The target is an alpha/beta hydrolase family protein from Planctomycetota.

Target sequence: MSAPKIHFDGNRKRSKWTFAFAHGAGSGMRNEFMDAFTAGLVELGFLVARFEFPYMEQRGITGRRRPPDKEPVLLDAWRAVIGELGPERLVIGGKSMGGRMATMIADEMGVAACICLGYPFHPSGKPADLRLEPVQKIETPTLILQGTLDTFGDKKEVEGFTLSPSVTVQFLREGDHSFQPPRNSERTRESNWDHCVKQIHKFVFELMPVV

Starting minibinder sequence: VEIEEVLSALPPSTNLYKLVKQWKEDNGKTTMTIDEFEDLVLKALELEEDDNEEREEQYYELFVSFWDSQ

Predicted structure:
Amino acid sequence: MSAPKIHFDGNRKRSKWTFAFAHGAGSGMRNEFMDAFTAGLVELGFLVARFEFPYMEQRGITGRRRPPDKEPVLLDAWRAVIGELGPERLVIGGKSMGGRMATMIADEMGVAACICLGYPFHPSGKPADLRLEPVQKIETPTLILQGTLDTFGDKKEVEGFTLSPSVTVQFLREGDHSFQPPRNSERTRESNWDHCVKQIHKFVFELMPVV
Amino acid sequence: VEIEEVLSALPPSTNLYKLVKQWKEDNGKTTMTIDEFEDLVLKALELEEDDNEEREEQYYELFVSFWDSQ
């Protein structure tokens, strides 16, 4: 019912682009992953707007873990945030669940672009239970950043999907669902995250040149 | 909710697997209600350490796969 509280990072007067950034199912808007992407995007000139879905806000109040909200509630939270920010020069996206929900409302809300960090194509352990429709029909320019070893949809699986022409998929070499590589990799989680931040910036710039 | 479908989707080392397997043995059934499954998911989540985000997403995505059949 009530709109999520929006937390801003960056400079509202100087930033031309806003990135509305939703959390994944298991953690709220403030963790190592979310903070690193926020800081990186702010460094590249984005205003970053973070919020928590109702179940996560409630978890912060009570200290008790909860299952996520049902899809209509998650989508309504996204609609409220986008309504408050306005869709002009707005990029929406998120980690996993948050990004998937963004793909479901991007077209209706008229936002500039959509970003998903680790799209959950299927539950881990149930590869036949696919969630393809939103990313097969989306017309909003969409970037999916996916770890090659992501158990919710690895590179081999994802290369076999037919997705909307508006969707670009880029893989993080050796990354899991949070882009963490194996212990013996020459890559680090942080280098994968830095790469993702740069690819988000490039994607937005190439589709919408600075005016 | 088919119990063997849940067990086949989870690594045996996970808290949720252990809880569902124990529930199966205690109740002698092949199915549980979605409310019964949700209760076990909540119990498993309370057993997880705070920084196990991927495990919590695993439980969420699995729970939703049964929930969407409502």

Every structure and binding outcome described here is a computational prediction, not a measurement.

## Candidate 1

Q: The starting design is the first incumbent, the best design so far. What does L45I, in its third helix, do to binding?

A: Predicted affinity is about the same. L45 lies against the target's R65 and forms a backbone hydrogen bond with it. Isoleucine keeps the contact but loses the bond, while the binder's E38 and F63 pick up contacts with the target's K70. These shifts may offset one another. The starting design remains the incumbent.

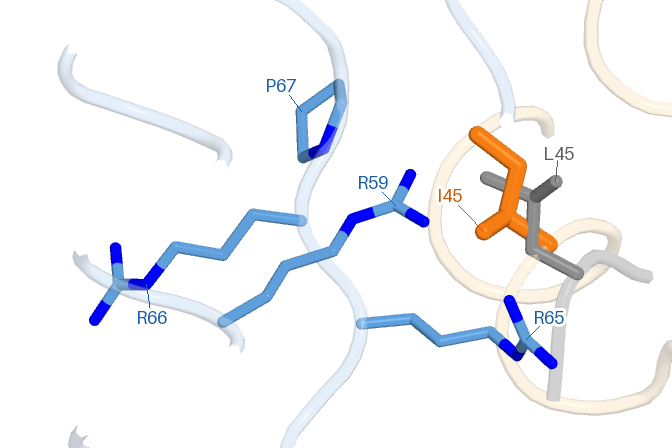
L45I beside target residues R59, R65, R66 and P67, with the old side chain in gray, the new one in orange and the target's residues in blue. The close-ups each come from a single predicted structure, whose polar contacts are dashed; the text counts only contacts that most of the models share.

## Candidate 2

Q: How does E56Q, in the binder's fourth helix, compare with the incumbent?

A: It is predicted to bind about as tightly. E56 rests against the target's G26 and forms salt bridges with R59 and R65. Glutamine gives up the charge but hydrogen bonds to R65 and the backbone of G26. Neutral polar contacts can apparently stand in for the salt bridges. The mutation is not kept.

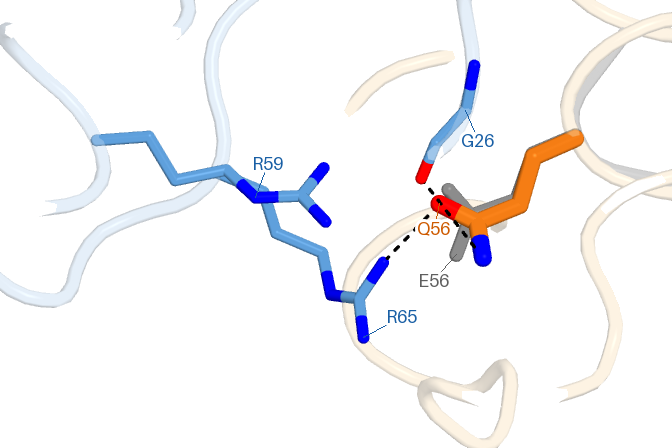
E56Q with target residues G26, R59 and R65.

## Candidate 3

Q: What follows from E57R, the next position along that helix?

A: Predicted affinity is far lower. E57 fits against the target's G24 and A25, hydrogen bonding to S96 and the A25 backbone. The arginine variant cannot be placed reliably on the target, so its contacts are unknown. A longer, positive side chain probably suits this spot poorly, especially with the target's K95 nearby. E57 stays.

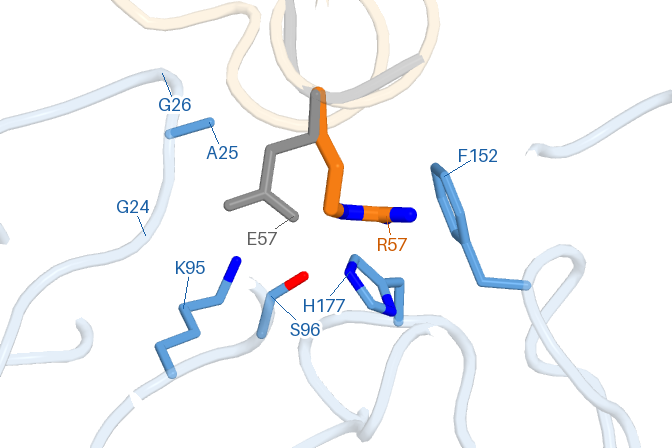
E57R laid onto the incumbent's pose, with target residues G24, A25, G26, K95, S96, F152 and H177.

## Candidate 4

Q: What is the effect of E53P, early in the binder's fourth helix?

A: Predicted affinity hardly moves. E53 touches the target's S27 and hydrogen bonds to it, whereas proline simply sits against G26 and S27. Elsewhere, the binder's E54 gains a hydrogen bond to the target's S178, and E57 loses contact with the target's G24. Proline is often tolerated in a helix's first turn, which may explain why it does no harm. The incumbent is unchanged.

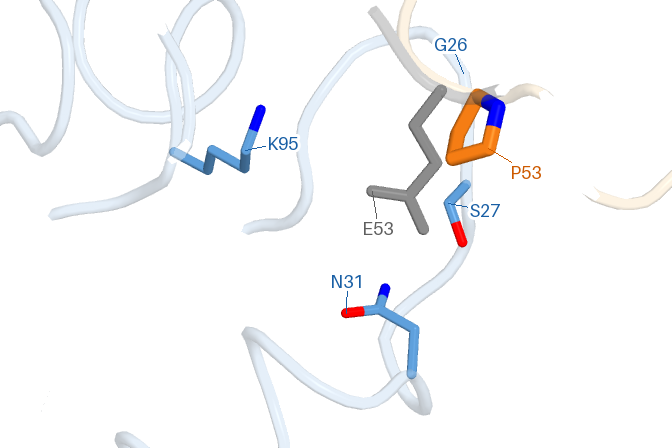
E53P with target residues G26, S27, N31 and K95.

## Candidate 5

Q: How does the binder fare with Y60E, midway along the fourth helix?

A: It is predicted to bind more weakly. The Y60 ring nestles against the target's A25, P68 and M97, all nonpolar. With glutamate, the model gives no dependable binding arrangement. The likely cost is losing the ring's surface and putting a charge among hydrophobic groups. This candidate is dropped.

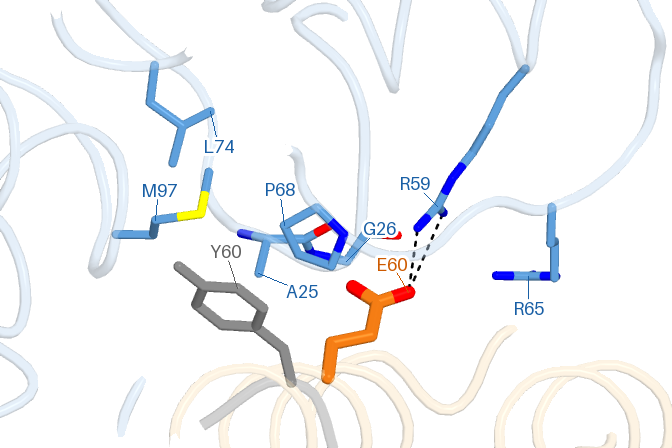
Y60E with target residues A25, G26, R59, R65, P68, L74 and M97.

## Candidate 6

Q: And with Y60F at the same position?

A: Predicted affinity increases. Phenylalanine keeps the contacts with the target's A25 and P68, leaves M97, and reaches G26, R66 and P67. The binder's E57 also trades its contacts with the target's G24 and A25 for a salt bridge to K95. Taken with Y60E, this suggests that the site favors a nonpolar ring, which may settle in more easily without a hydroxyl. The Y60F design becomes the incumbent.

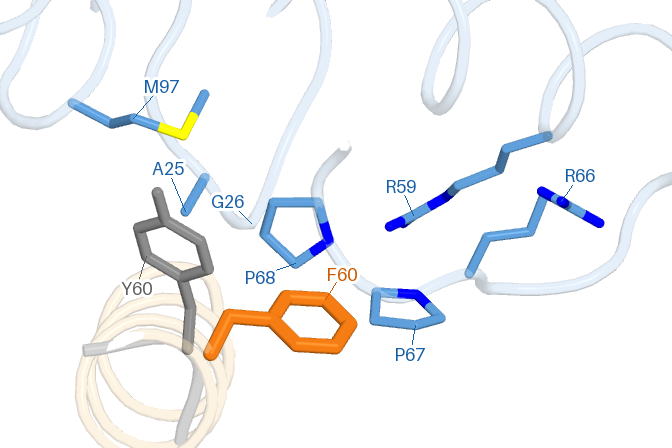
Y60F with target residues A25, G26, R59, R66, P67, P68 and M97.

## Candidate 7

Q: What happens when E53K is added to the fourth helix of the Y60F design?

A: Predicted affinity decreases. In this incumbent, E53 touches the target's S27 and N31 and hydrogen bonds to S27. Lysine keeps both neighbors but loses the bond. Proline lost it too without penalty, so the positive charge is the likelier cause, perhaps because this face of the target is already rich in arginine and lysine. E53 is retained.

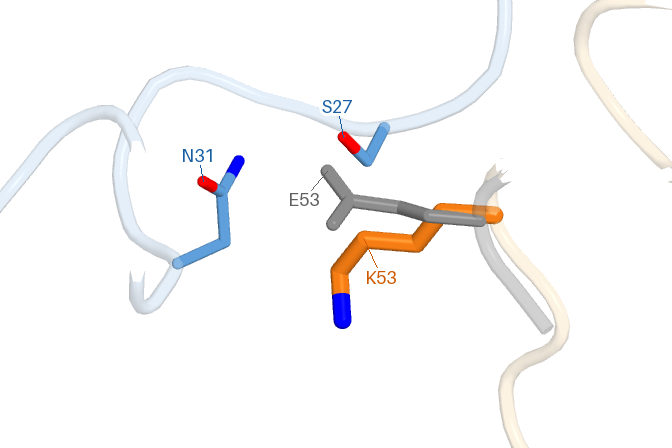
E53K with target residues S27 and N31.

## Candidate 8

Q: How does A9H, in the binder's first helix, affect binding?

A: The candidate is predicted to bind more weakly. A9 sits against the target's G125 and K126. Histidine still touches K126 and hydrogen bonds to the G125 backbone, but the binder's E5 loses its contact and salt bridge with K126. The larger side chain may disturb the fit around this loop by more than a new hydrogen bond repays. Alanine stays.

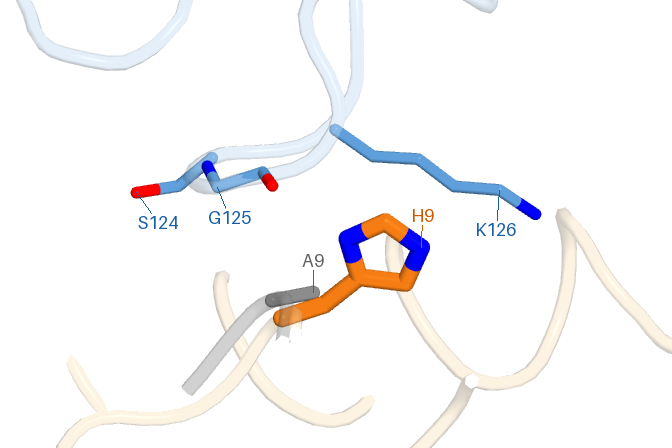
A9H with target residues S124, G125 and K126.

## Candidate 9

Q: What does E38L, in the binder's third helix, do?

A: Predicted affinity is higher. Glutamate and leucine both lie against the target's P67, but leucine is plausibly the better match for proline's nonpolar ring. Other changes may contribute: the binder's D51 gains a salt bridge with the target's R65, and the binder's D68 is no longer close to the target's like-charged E71. The binder's F60 also loses contact with the target's A25. E38L/Y60F is the new incumbent.

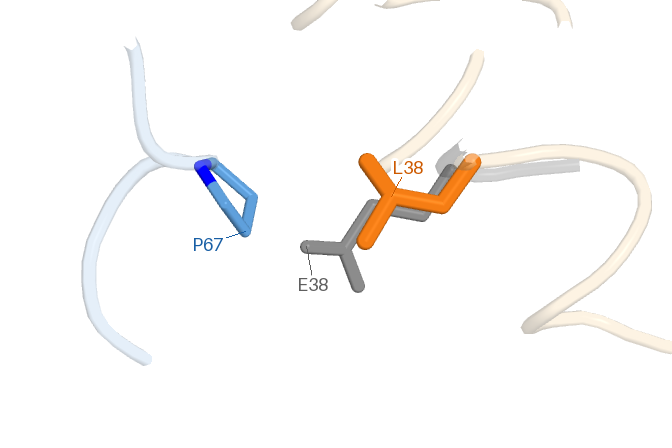
E38L with target residue P67.

## Candidate 10

Q: What comes of W67R, near the end of the binder's fourth helix?

A: The binder is predicted to bind more tightly. W67 only leans on the target's K70. Arginine keeps that contact and adds hydrogen bonds to the backbone of the target's P68 and D69. Its long side chain ends in a group well suited to donating hydrogen bonds to backbone carbonyls, which probably accounts for the gain. E38L/Y60F/W67R takes over as incumbent.

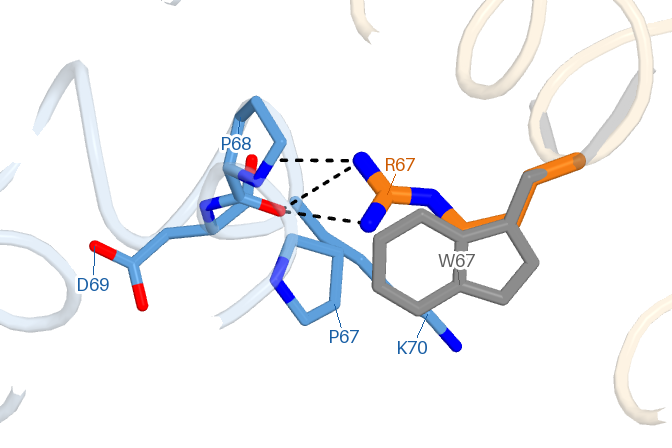
W67R with target residues P67, P68, D69 and K70.

## Candidate 11

Q: How does E53F, early in the fourth helix, compare with this incumbent?

A: Predicted affinity is essentially unchanged. Like glutamate, phenylalanine touches the target's S27 and N31, though it cannot hydrogen bond to S27. The binder's A9 also loses contact with the target's K126. Since both proline and phenylalanine are tolerated, the S27 bond looks dispensable, and charge remains the better explanation for the lysine result. The mutation is not carried forward.

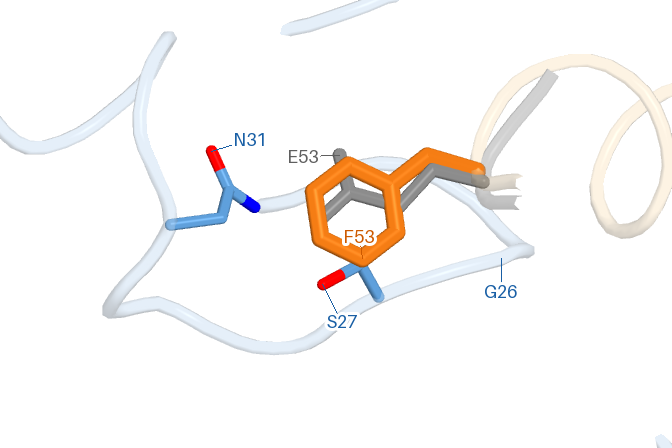
E53F with target residues G26, S27 and N31.

## Candidate 12

Q: What is the result of E61W, in the binder's fourth helix?

A: Predicted affinity is lower. E61 forms a salt bridge with the target's R131 and rests against F152. Tryptophan touches R100, P120, R131 and F152 but cannot form the salt bridge. The broader contact apparently fails to make up for the lost charge pairing, and its bulk may also be awkward here. The incumbent keeps E61.

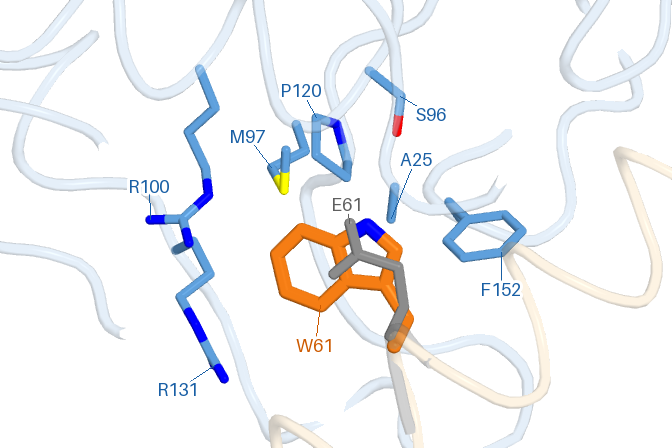
E61W with target residues A25, S96, M97, R100, P120, R131 and F152.

## Candidate 13

Q: Where does F66Y, late in the binder's fourth helix, leave binding?

A: The candidate is predicted to bind about as well as the incumbent. F66 lies against the target's K126, while tyrosine only grazes it. The hydroxyl finds no partner on the target, and the looser contact seems to cost little. F66 remains.

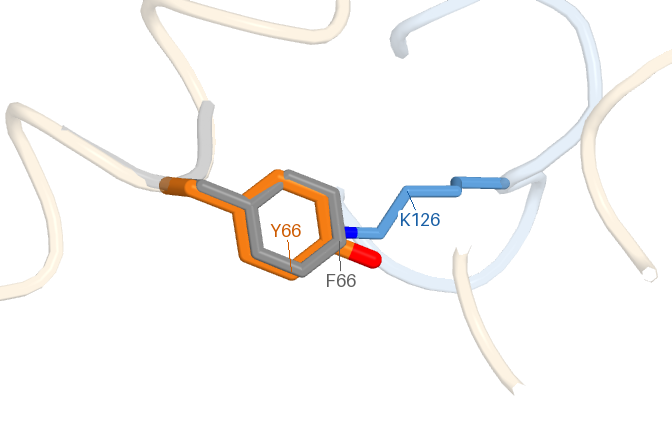
F66Y with target residue K126.

## Candidate 14

Q: What does E54F, early in the binder's fourth helix, bring?

A: There is no clear change in predicted affinity. E54 sits near the target's D176, another negative charge. Phenylalanine removes that pairing and contacts the target's F152 and H177, but the binder's E53 loses its hydrogen bond to the target's S27 and its contact with N31. Gains and losses may cancel, or the repulsion may be mild to begin with. The incumbent stands.

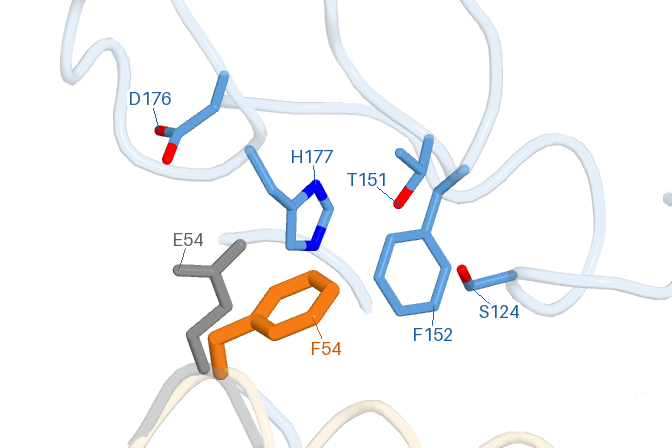
E54F with target residues S124, T151, F152, D176 and H177.

## Candidate 15

Q: How does R67H, near the binder's C-terminus, fare?

A: Predicted affinity decreases. Histidine still touches the target's K70 but loses arginine's hydrogen bonds to the backbone of the target's P68 and D69. Tryptophan lacked them too, which supports the inference that arginine's advantage lies in reaching that backbone. R67 is kept.

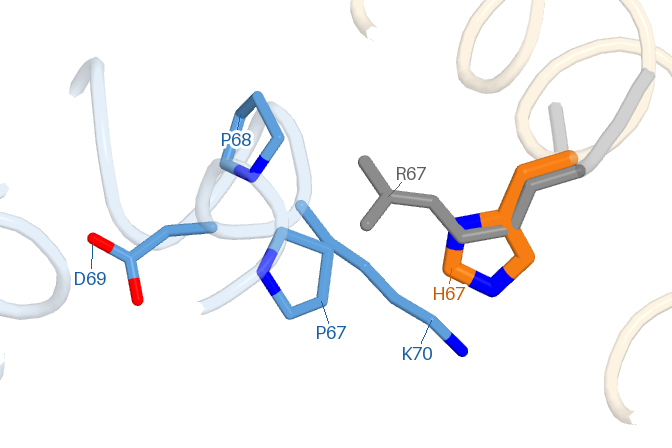
R67H with target residues P67, P68, D69 and K70.

## Candidate 16

Q: What does L42I do in the binder's third helix?

A: Predicted affinity stays about level. L42 rests against the target's R65, whereas isoleucine, which branches closer to the backbone, makes only a glancing contact. The binder's A9 also slips away from the target's K126. Neither contact seems decisive, and the mutation is set aside.

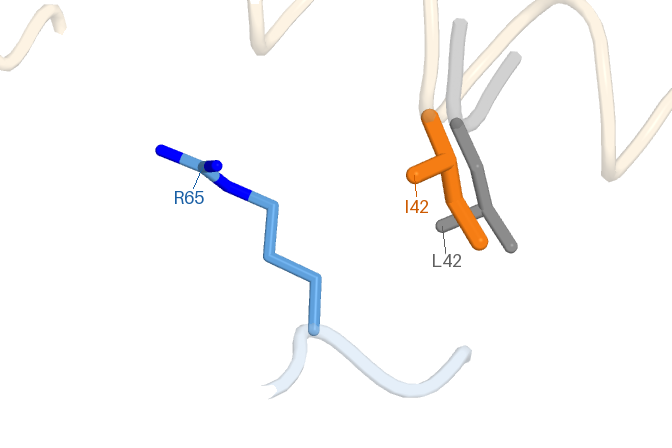
L42I with target residue R65.

## Candidate 17

Q: What is the effect of E54D, in the binder's fourth helix?

A: The candidate is predicted to bind about as tightly as the incumbent. Like glutamate, aspartate sits near the target's negative D176. It adds a salt bridge with the target's K95, a contact with H177 and hydrogen bonds to S178, while the binder's A9 loses touch with the target's K126. The contacts do not explain why these additions bring no gain. E54 stays.

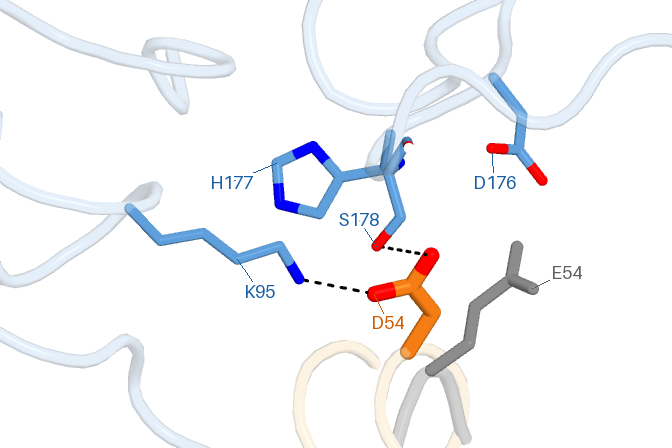
E54D with target residues K95, D176, H177 and S178.

## The resulting design

The best design overall is E38L/Y60F/W67R. Its predicted affinity is far higher than that of the starting design, and its interface is modelled with confidence.

Final sequence: VEIEEVLSALPPSTNLYKLVKQWKEDNGKTTMTIDEFLDLVLKALELEEDDNEEREEQYFELFVSFRDSQ

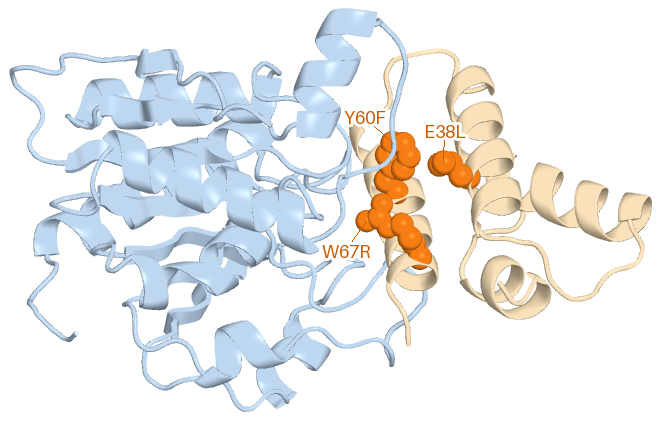
The whole final complex, with the target in pale blue, the binder in pale orange and the side chains that differ from the start as orange spheres.

## What the target wants

The predictions favor a binder whose fourth helix carries most of the interface, supported by the third and first. All the retained mutations meet the target's loop from R66 to K70. They favor a nonpolar aromatic ring at binder position 60, against the target's R66, P67 and P68, and a hydrophobic side chain at 38, against P67. At 67, arginine is preferred to tryptophan or histidine, apparently because it reaches the backbone of the target's P68 and D69.

The models also favor keeping the binder's acidic E57, which finally engages the target's K95, S96 and H177, and E61, which pairs with the target's R131. Binder position 56 accepts glutamate or glutamine beside the target's R65. Small alanine is preferred to histidine at 9, where the binder's E5 bridges to the target's K126. Binder positions 42, 45 and 66 tolerate the conservative swaps tried, and 53 and 54 allow more variety.

The changes to avoid, according to the predictions, are arginine at binder position 57 above all, then lysine at 53, glutamate at 60, tryptophan at 61 and histidine at 9 or 67. Extra contacts alone do not reliably raise predicted affinity, particularly when they come at the expense of an existing salt bridge.